# Reading sequence changes at the interface between a nanobody and a DUF2325 domain protein

The target is a DUF2325 domain-containing protein.

Target sequence: MNVLLLGRKGVVVEEARRRLGLSGVRLYGGSNIDDVRRVFDEAPIDHVVMGAGIDLPARLEIVREIFLRSDTTTVHLKDVASGPEGFLPFVRSVLAGLRGQALDALGASR

Starting nanobody, numbered sequentially along the chain: DVQLVESGGGLVQPGGSLRLSCAASESISRNYRMAWYRQGPGEQRELVAVISYLGNTDYADSVKGRFTISRDNAKNMVYLLMSNLRPEDTAVYYCNRYKGEPWGQGTQVTVSS

Predicted complex (target, then binder):
């Protein structure tokens, strides 16, 4: 599974890999549409997770570029309210859901 | 890194047929729309046909009804079946990801009158 992480200031991939501790996941990092183009040329990206710091015009351009290239790559946008420390927990939850993991660990009643 | 190998080109008479093949590694083709492009003498490279990973196709107006793009995802192959060839189809044909880089060597198709 190849995952691109996008943040306004970039993503330290080695730190993210260590903190996520996920097996079978290869992480890529970037901050802008040029990074998206470069990474998509290097590897078959399965999922993209974007932080809340990427503004709306840039986000729209990035999403359009991804879907022009792929009809199977998914794109996931983090909310602002969870703050910067919420990014890697969001990535973990997205990837768990994409792997079809049960939600019982989240307390199904809410 | 670039693992795009186009083949199947050659010399053919007008009205003839050719089938082009593109060997593109999984690292290049998985998830991605693949396309055939062509570049005639003194011309810019132009898009000919596109196929998505799920099999949705689109064609340039100049080749609709004559060319068929297909792919075999299990074999990481992309094909272009060209029928009813015309002299204006003479070009070097390139396979790539839609909007992708870099480019392979291409395969020459020559339709002689």
């Amino acid at each position: 599974m190849n995952v691109l992480l996008l943040g306004r200031k970039g993503v330290v991939v080695e730190e993210a890999r260590r903190r996520l501790g996920l097996s079978g996941v290869r992480l890529y990092g970037g901050s802008n549409i040029d990074d998206v183009r470069r990474v998509f040329d290097e590897a078959p990206i399965d999922h993209v997770v974007m932080g809340a710091g990427i503004d709306l015009p840039a986000r729209l351009e990035i999403v359009r570029e991804i879907f022009l290239r792929s009809d199977t790559t998914t794109v996931h946008l983090k909310d602002v309210a969870s703050g910067p420390e919420g990014f890697l927990p969001f990535v973990r939850s997205v990837l768990a859901g994409l792997r079809g993991q049960a939600l019982d660990a989240l307390g199904a009643s809410r | 890194d670039v693992q795009l190998v186009e083949s199947g080109g050659g010399l053919v008479q007008p009205g003839g047929s050719l089938r082009l093949s593109c060997a593109a590694s999984e690292s290049i083709s998985r998830n991605y729309r693949m396309a055939w492009y062509r570049q005639g003498p003194g011309e810019q490279r132009e898009l000919v046909a596109v196929i998505s990973y799920l099999g949705n196709t689109d064609y340039a107006d100049s080749v609709k009804g004559r060319f068929t793009i297909s792919r075999d995802n299990a074999k990481n192959m992309v094909y272009l079946l060209m029928s009813n060839l015309r002299p204006e189809d003479t070009a070097v044909y390139y396979c790539n990801r839609y909007k992708g880089e870099p480019w392979g060597q291409g395969t020459q198709v020559t339709v002689s009158s």

All structures and outcomes here are computed, not measured: each mutation's effect is read from how a structure prediction model rates the interface, and whether any of these designs really binds is unknown.

## 1. Leu54→Arg / Arg97→Tyr

The Leu54→Arg / Arg97→Tyr variant ranks far worse than the starting design, which remains the baseline. In the baseline, Leu54 in CDR2 packs against target Asp71 and Thr72, and its backbone hydrogen-bonds to Asp71. Arg97 in CDR3 forms a salt bridge with target Asp41. The variant's predicted placement is too uncertain to show replacement contacts. Tyrosine cannot supply the positive charge that pairs with Asp41, which probably contributes, but the two mutations cannot be separated.

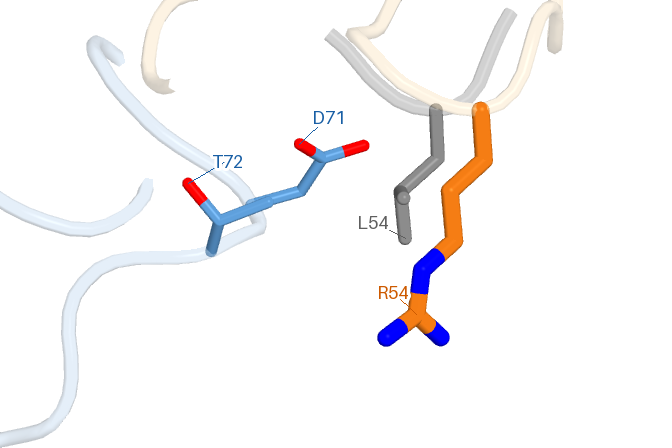
Close-up of Leu54→Arg, old side chain gray and new one orange, with target residues Asp71 and Thr72 in blue. Throughout, dashed lines are the polar contacts of just the one model drawn; the text counts only contacts that most of the models share.

## 2. Asn31→Arg / Tyr32→Arg

With Asn31→Arg / Tyr32→Arg, the design ranks far worse, and the baseline is unchanged. Both residues are in CDR1. The side chain of Asn31 hydrogen-bonds to target Asp46, Thr72 and the backbone of Ile45, while Tyr32 packs on Phe40, Ala43, Pro44 and Ser70. Neither arginine has a pose that can be trusted. A likely factor is that arginine is much larger than asparagine and charged, so it is a poor stand-in at 31.

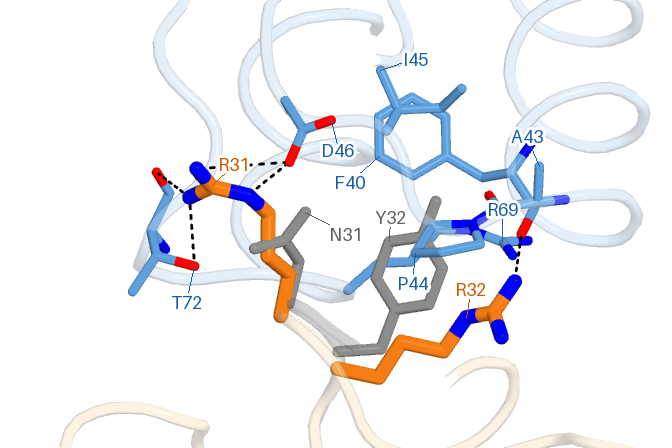
Close-up of Asn31→Arg and Tyr32→Arg, with target residues Phe40, Ala43, Pro44, Ile45, Asp46, Arg69 and Thr72.

## 3. Asn31→Gln / Lys99→Ser

Asn31→Gln / Lys99→Ser ranks worse than the baseline, so it is not carried forward. Asn31 has the polar contacts just described. Lys99, in CDR3, packs on target Leu68, and its backbone hydrogen-bonds to Arg69. The model does not settle on a dependable arrangement for either new residue. Glutamine keeps the amide but is longer, and serine offers little surface to cover Leu68. Either could plausibly hurt, and the pairing hides which does.

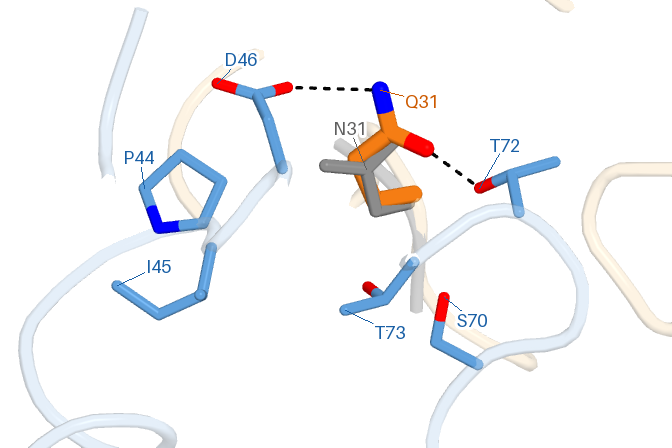
Close-up of Asn31→Gln, with target residues Pro44, Ile45, Asp46, Ser70, Thr72 and Thr73.

## 4. Tyr32→Asn / Lys99→Val

The Tyr32→Asn / Lys99→Val variant ranks far better and becomes the new baseline. On paper it gives up a lot: Tyr32's packing on Phe40, Ala43, Pro44 and Ser70 disappears, Asn32 only grazes target Arg69, and the unchanged Arg97 loses its salt bridge with Asp41. In return, Val99 packs on both Leu68 and Arg69. The likely benefit is a nonpolar side chain against Leu68 in place of a charged one, though the gain belongs to the pair.

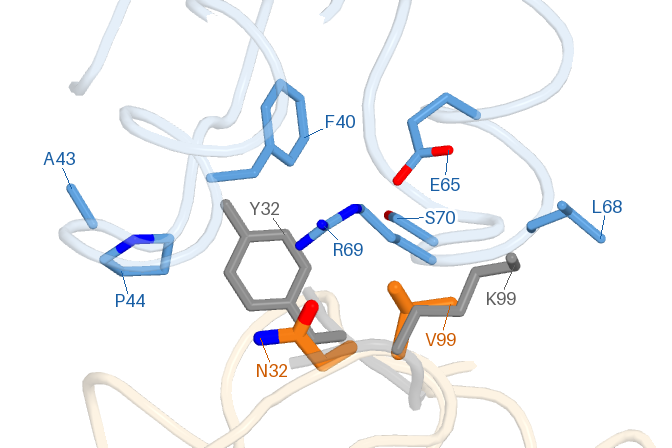
Close-up of Tyr32→Asn and Lys99→Val, with target residues Phe40, Ala43, Pro44, Glu65, Leu68, Arg69 and Ser70.

## 5. Met34→Val / Glu101→Ser

Met34→Val / Glu101→Ser ranks better than the baseline and replaces it. Neither position, one in CDR1 and the other in CDR3, has a steady target contact before or after. The visible changes are elsewhere: Ser27 gains a side-chain hydrogen bond to the backbone of target Asp41 and packs on Ala43 and Pro44, while Asn31 loses its hydrogen bonds to Asp46, Ser70 and Thr72. With gains and losses mixed, the contacts do not explain the improvement.

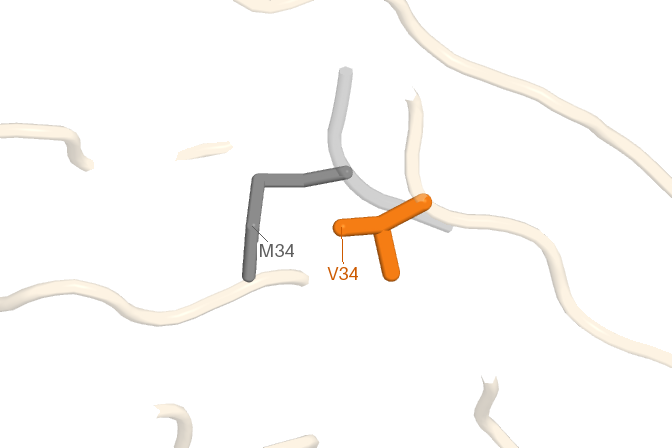
Close-up of Met34→Val, with no target residue close enough to be drawn.

## 6. Leu54→Phe / Tyr98→His

The design carrying Leu54→Phe / Tyr98→His ranks far worse, leaving the baseline in place. Leu54 still packs on Asp71 and Thr72 there, with its backbone hydrogen-bonded to Asp71; Tyr98, in CDR3, makes only slight contact with Leu68. The prediction gives no reliable view of how Phe54 or His98 would sit. Phenylalanine is also nonpolar but bulkier than leucine, so size may matter at 54, although His98 could equally be responsible.

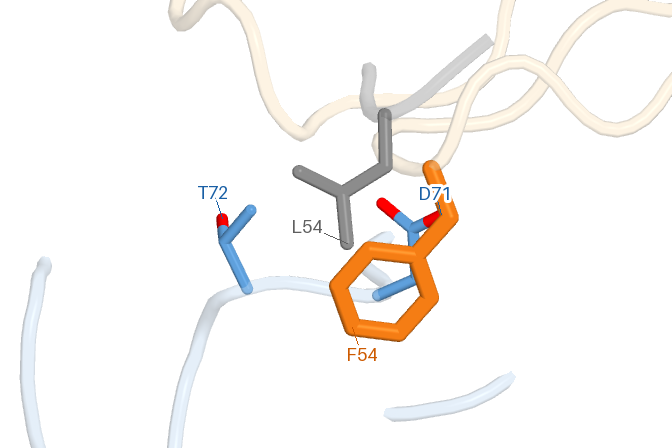
Close-up of Leu54→Phe, the variant laid onto the earlier design's pose, with target residues Asp71 and Thr72.

## 7. Tyr98→Leu

On its own, Tyr98→Leu ranks far worse than the baseline, which stands. The one direct loss is small: Tyr98's light touch on target Leu68 goes, and Leu98 has no steady contact. Asn32 even gains a backbone-to-backbone hydrogen bond with Arg69. Contacts this modest do not account for so large a drop. What the variant does isolate is the model's preference for tyrosine over leucine here.

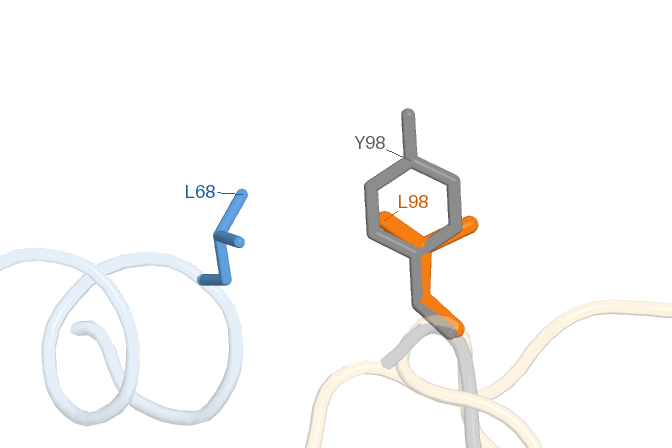
Close-up of Tyr98→Leu, with target residue Leu68.

## 8. Ser52→Pro / Leu54→Glu

Ser52→Pro / Leu54→Glu ranks far worse, and the baseline holds. These CDR2 residues both face target Asp71: Ser52 through a side-chain hydrogen bond, Leu54 through packing and a backbone hydrogen bond. The new residues have no trustworthy placement. The chemistry suggests two problems, since proline's side chain cannot hydrogen-bond and glutamate brings a negative charge towards an aspartate. Their shares cannot be told apart.

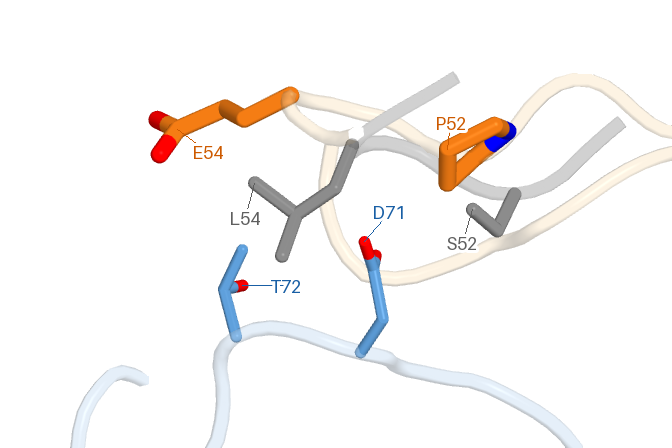
Close-up of Leu54→Glu and Ser52→Pro, with target residues Asp71 and Thr72.

## 9. Ile28→Leu / Ser52→Thr

Gentle as it looks, the Ile28→Leu / Ser52→Thr variant ranks far worse and is set aside. Leu28 in CDR1 packs on target Asp41 just as Ile28 does. Thr52 keeps the hydrogen bond to Asp71 and adds packing on it. Nothing in these contacts explains the fall. It is a useful caution that preserved contacts do not guarantee a preserved ranking.

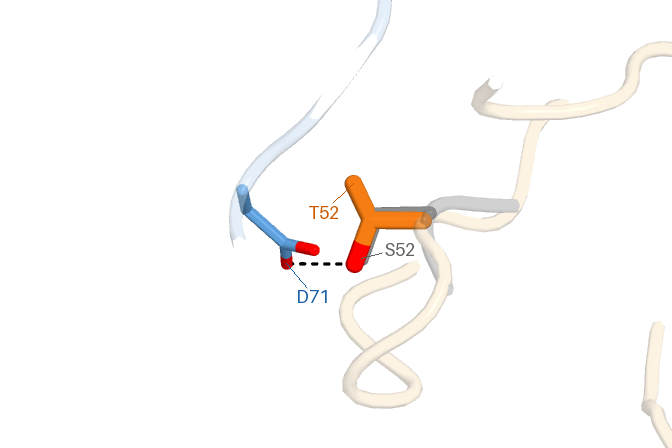
Close-up of Ser52→Thr, with target residue Asp71.

## 10. Arg30→Asn / Arg33→Lys

Arg30→Asn / Arg33→Lys ranks far worse than the baseline, which is kept. Arg30 packs on target Pro44 and forms a salt bridge with Asp46. Arg33 reaches the backbone of Phe67 and Leu68 with its side chain, and its own backbone hydrogen-bonds with that of Arg69. No firm pose emerges for the replacements. Asparagine has no charge to pair with Asp46, a probable cost; lysine keeps the charge at 33, and its separate effect is unknown.

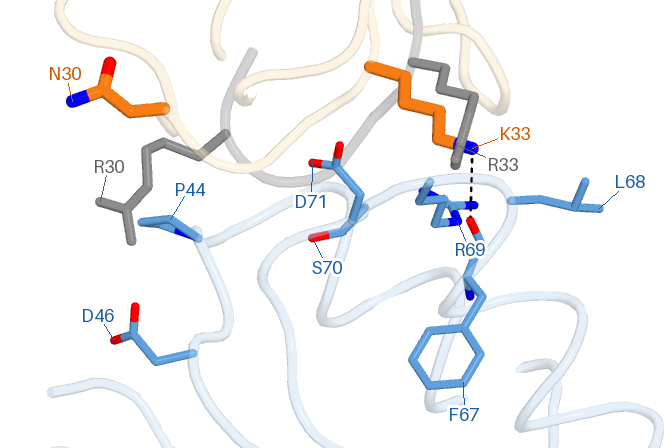
Close-up of Arg33→Lys and Arg30→Asn, with target residues Pro44, Asp46, Phe67, Leu68, Arg69, Ser70 and Asp71.

## 11. Asn31→Phe / Leu54→Asp

The Asn31→Phe / Leu54→Asp variant ranks far worse, so the baseline does not move. In the current baseline, Asn31's side chain hydrogen-bonds to the backbone of target Phe40, Ala43 and Ile45, and it packs on Phe40 and Pro44. Leu54 keeps its place against Asp71 and Thr72. The predicted pose is too doubtful to read new contacts. Phenylalanine cannot make asparagine's hydrogen bonds, and Asp54 would put like charge near Asp71; either may contribute.

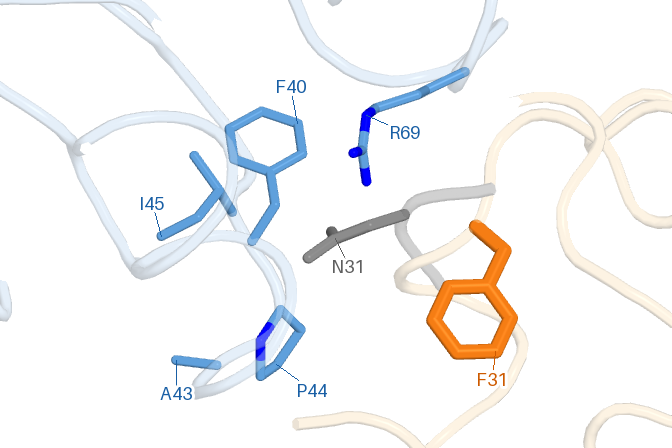
Close-up of Asn31→Phe, the variant laid onto the earlier design's pose, with target residues Phe40, Ala43, Pro44, Ile45 and Arg69.

## 12. Tyr53→Trp / Arg97→Gly

Tyr53→Trp / Arg97→Gly ranks far worse and is not adopted. Tyr53 in CDR2 packs on target Thr72. Arg97 again has its salt bridge with Asp41, despite lying close to the like-charged Arg69. The model is unsure where either new residue goes. Glycine has no side chain with which to pair with Asp41, a plausible reason for the loss, but the larger Trp53 may also play a part.

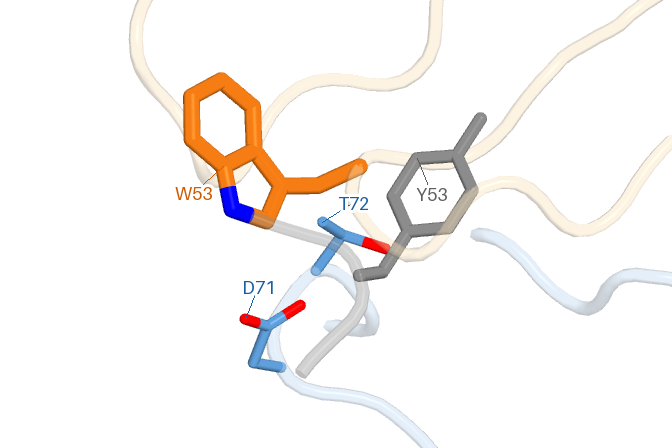
Close-up of Tyr53→Trp, with target residues Asp71 and Thr72.

## 13. Ser27→Thr

As a single mutation, Ser27→Thr ranks better and sets the new baseline. Ser27, in CDR1, hydrogen-bonds to the backbone of target Asp41 and packs on Ala43 and Pro44. Thr27 gives up that hydrogen bond but packs on all three residues, while neighboring Ile28 loses its packing on Asp41. Threonine's additional methyl group probably helps by offering more nonpolar surface to Ala43 and Pro44.

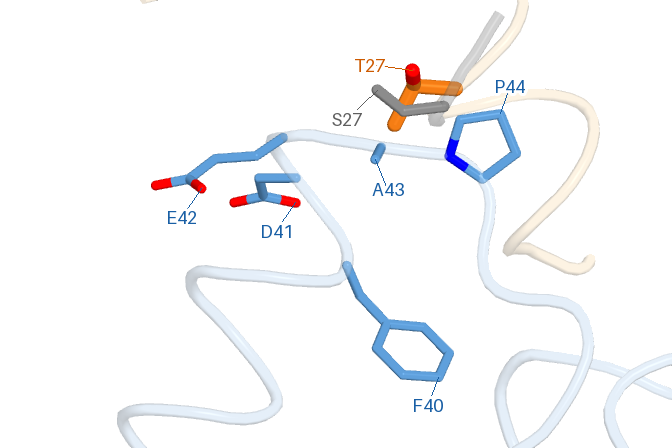
Close-up of Ser27→Thr, with target residues Phe40, Asp41, Glu42, Ala43 and Pro44.

## 14. Asn31→Pro / Ser52→Arg

With Asn31→Pro / Ser52→Arg the ranking is far worse, and the baseline carries on. Asn31 brings its hydrogen bonds to the backbone of Phe40, Ala43 and Ile45; Ser52 hydrogen-bonds to and packs on Asp71. Confidence in the variant's pose is lacking. Proline's side chain cannot replace asparagine's hydrogen bonds, which may be costly. An arginine near Asp71 might look attractive by charge, yet it does not rescue this pair.

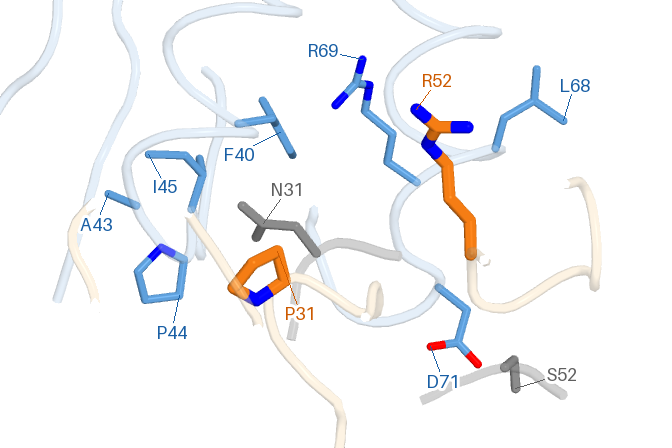
Close-up of Asn31→Pro and Ser52→Arg, with target residues Phe40, Ala43, Pro44, Ile45, Leu68, Arg69 and Asp71.

## 15. Asn31→Leu / Val99→Tyr

Asn31→Leu / Val99→Tyr ranks far worse than the baseline, which is retained. Leucine is close to asparagine in size but nonpolar, so it cannot hydrogen-bond to the target backbone at Phe40, Ala43 and Ile45. Val99 packs on Leu68 and Arg69, where tyrosine would be much larger. The loss of polarity at 31 is a reasonable suspect, but with no dependable pose and two mutations, the cause stays open.

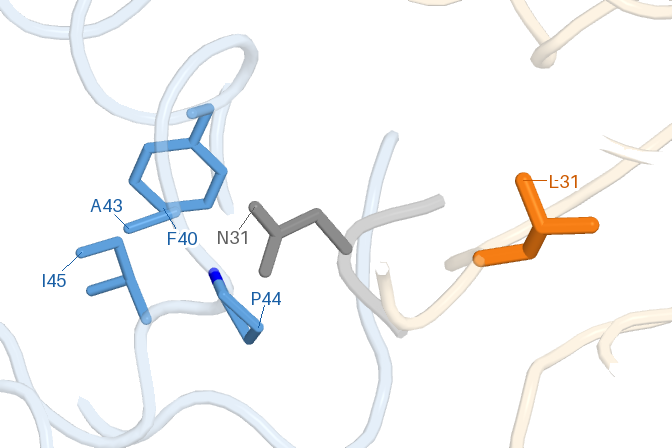
Close-up of Asn31→Leu, the variant laid onto the earlier design's pose, with target residues Phe40, Ala43, Pro44 and Ile45.

## 16. Asn32→Trp

Asn32→Trp, tested alone, ranks far worse, and the baseline remains. Asn32 hydrogen-bonds to target Arg69 through its side chain. Trp32 has no well-defined predicted position, so its contacts cannot be judged. Tryptophan is far larger and less polar than asparagine, which likely makes it a poor substitute beside Arg69.

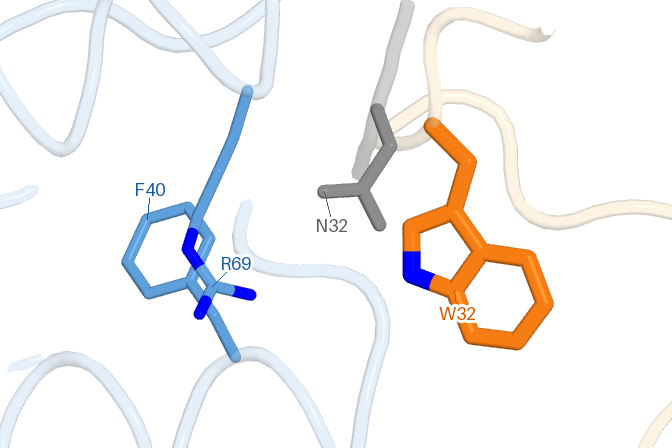
Close-up of Asn32→Trp, with target residues Phe40 and Arg69.

## The final design

The best design is the baseline set by Ser27→Thr. It also carries Tyr32→Asn, Met34→Val, Lys99→Val and Glu101→Ser, and it ranks far better than the start, with a confidently predicted interface.

Final sequence: DVQLVESGGGLVQPGGSLRLSCAASETISRNNRVAWYRQGPGEQRELVAVISYLGNTDYADSVKGRFTISRDNAKNMVYLLMSNLRPEDTAVYYCNRYVGSPWGQGTQVTVSS

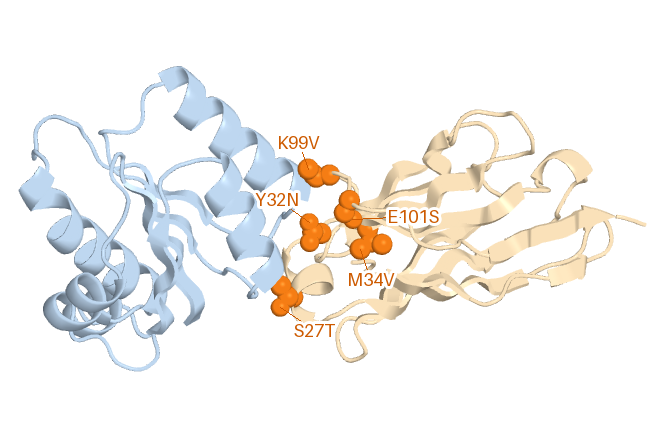
The whole final complex, target pale blue and binder pale orange, with side chains that differ from the start as orange spheres.

## What this target wants from a binder

The predictions favor a polar, hydrogen-bonding CDR1 center. Asn31 outranks Arg, Gln, Phe, Pro and Leu, though each was tested alongside another mutation. At 32, asparagine is favored over tryptophan in a clean comparison. Thr27, also tested alone, suits the small nonpolar patch at Ala43 and Pro44.

Charge should complement the target: Arg30 faces Asp46 and Arg97 faces Asp41, and variants lacking either arginine rank far worse, always with a second change present. Arg33 is best kept too, on similarly paired evidence.

Around Asp71 and Thr72, the predictions favor Ser52, Tyr53 and a medium-sized nonpolar Leu54. Acidic, basic and aromatic replacements at 54 all sit in far worse variants, again never alone. Against Leu68, a compact nonpolar Val99 looks suitable, and Tyr98 should stay, even though its contacts do not show why.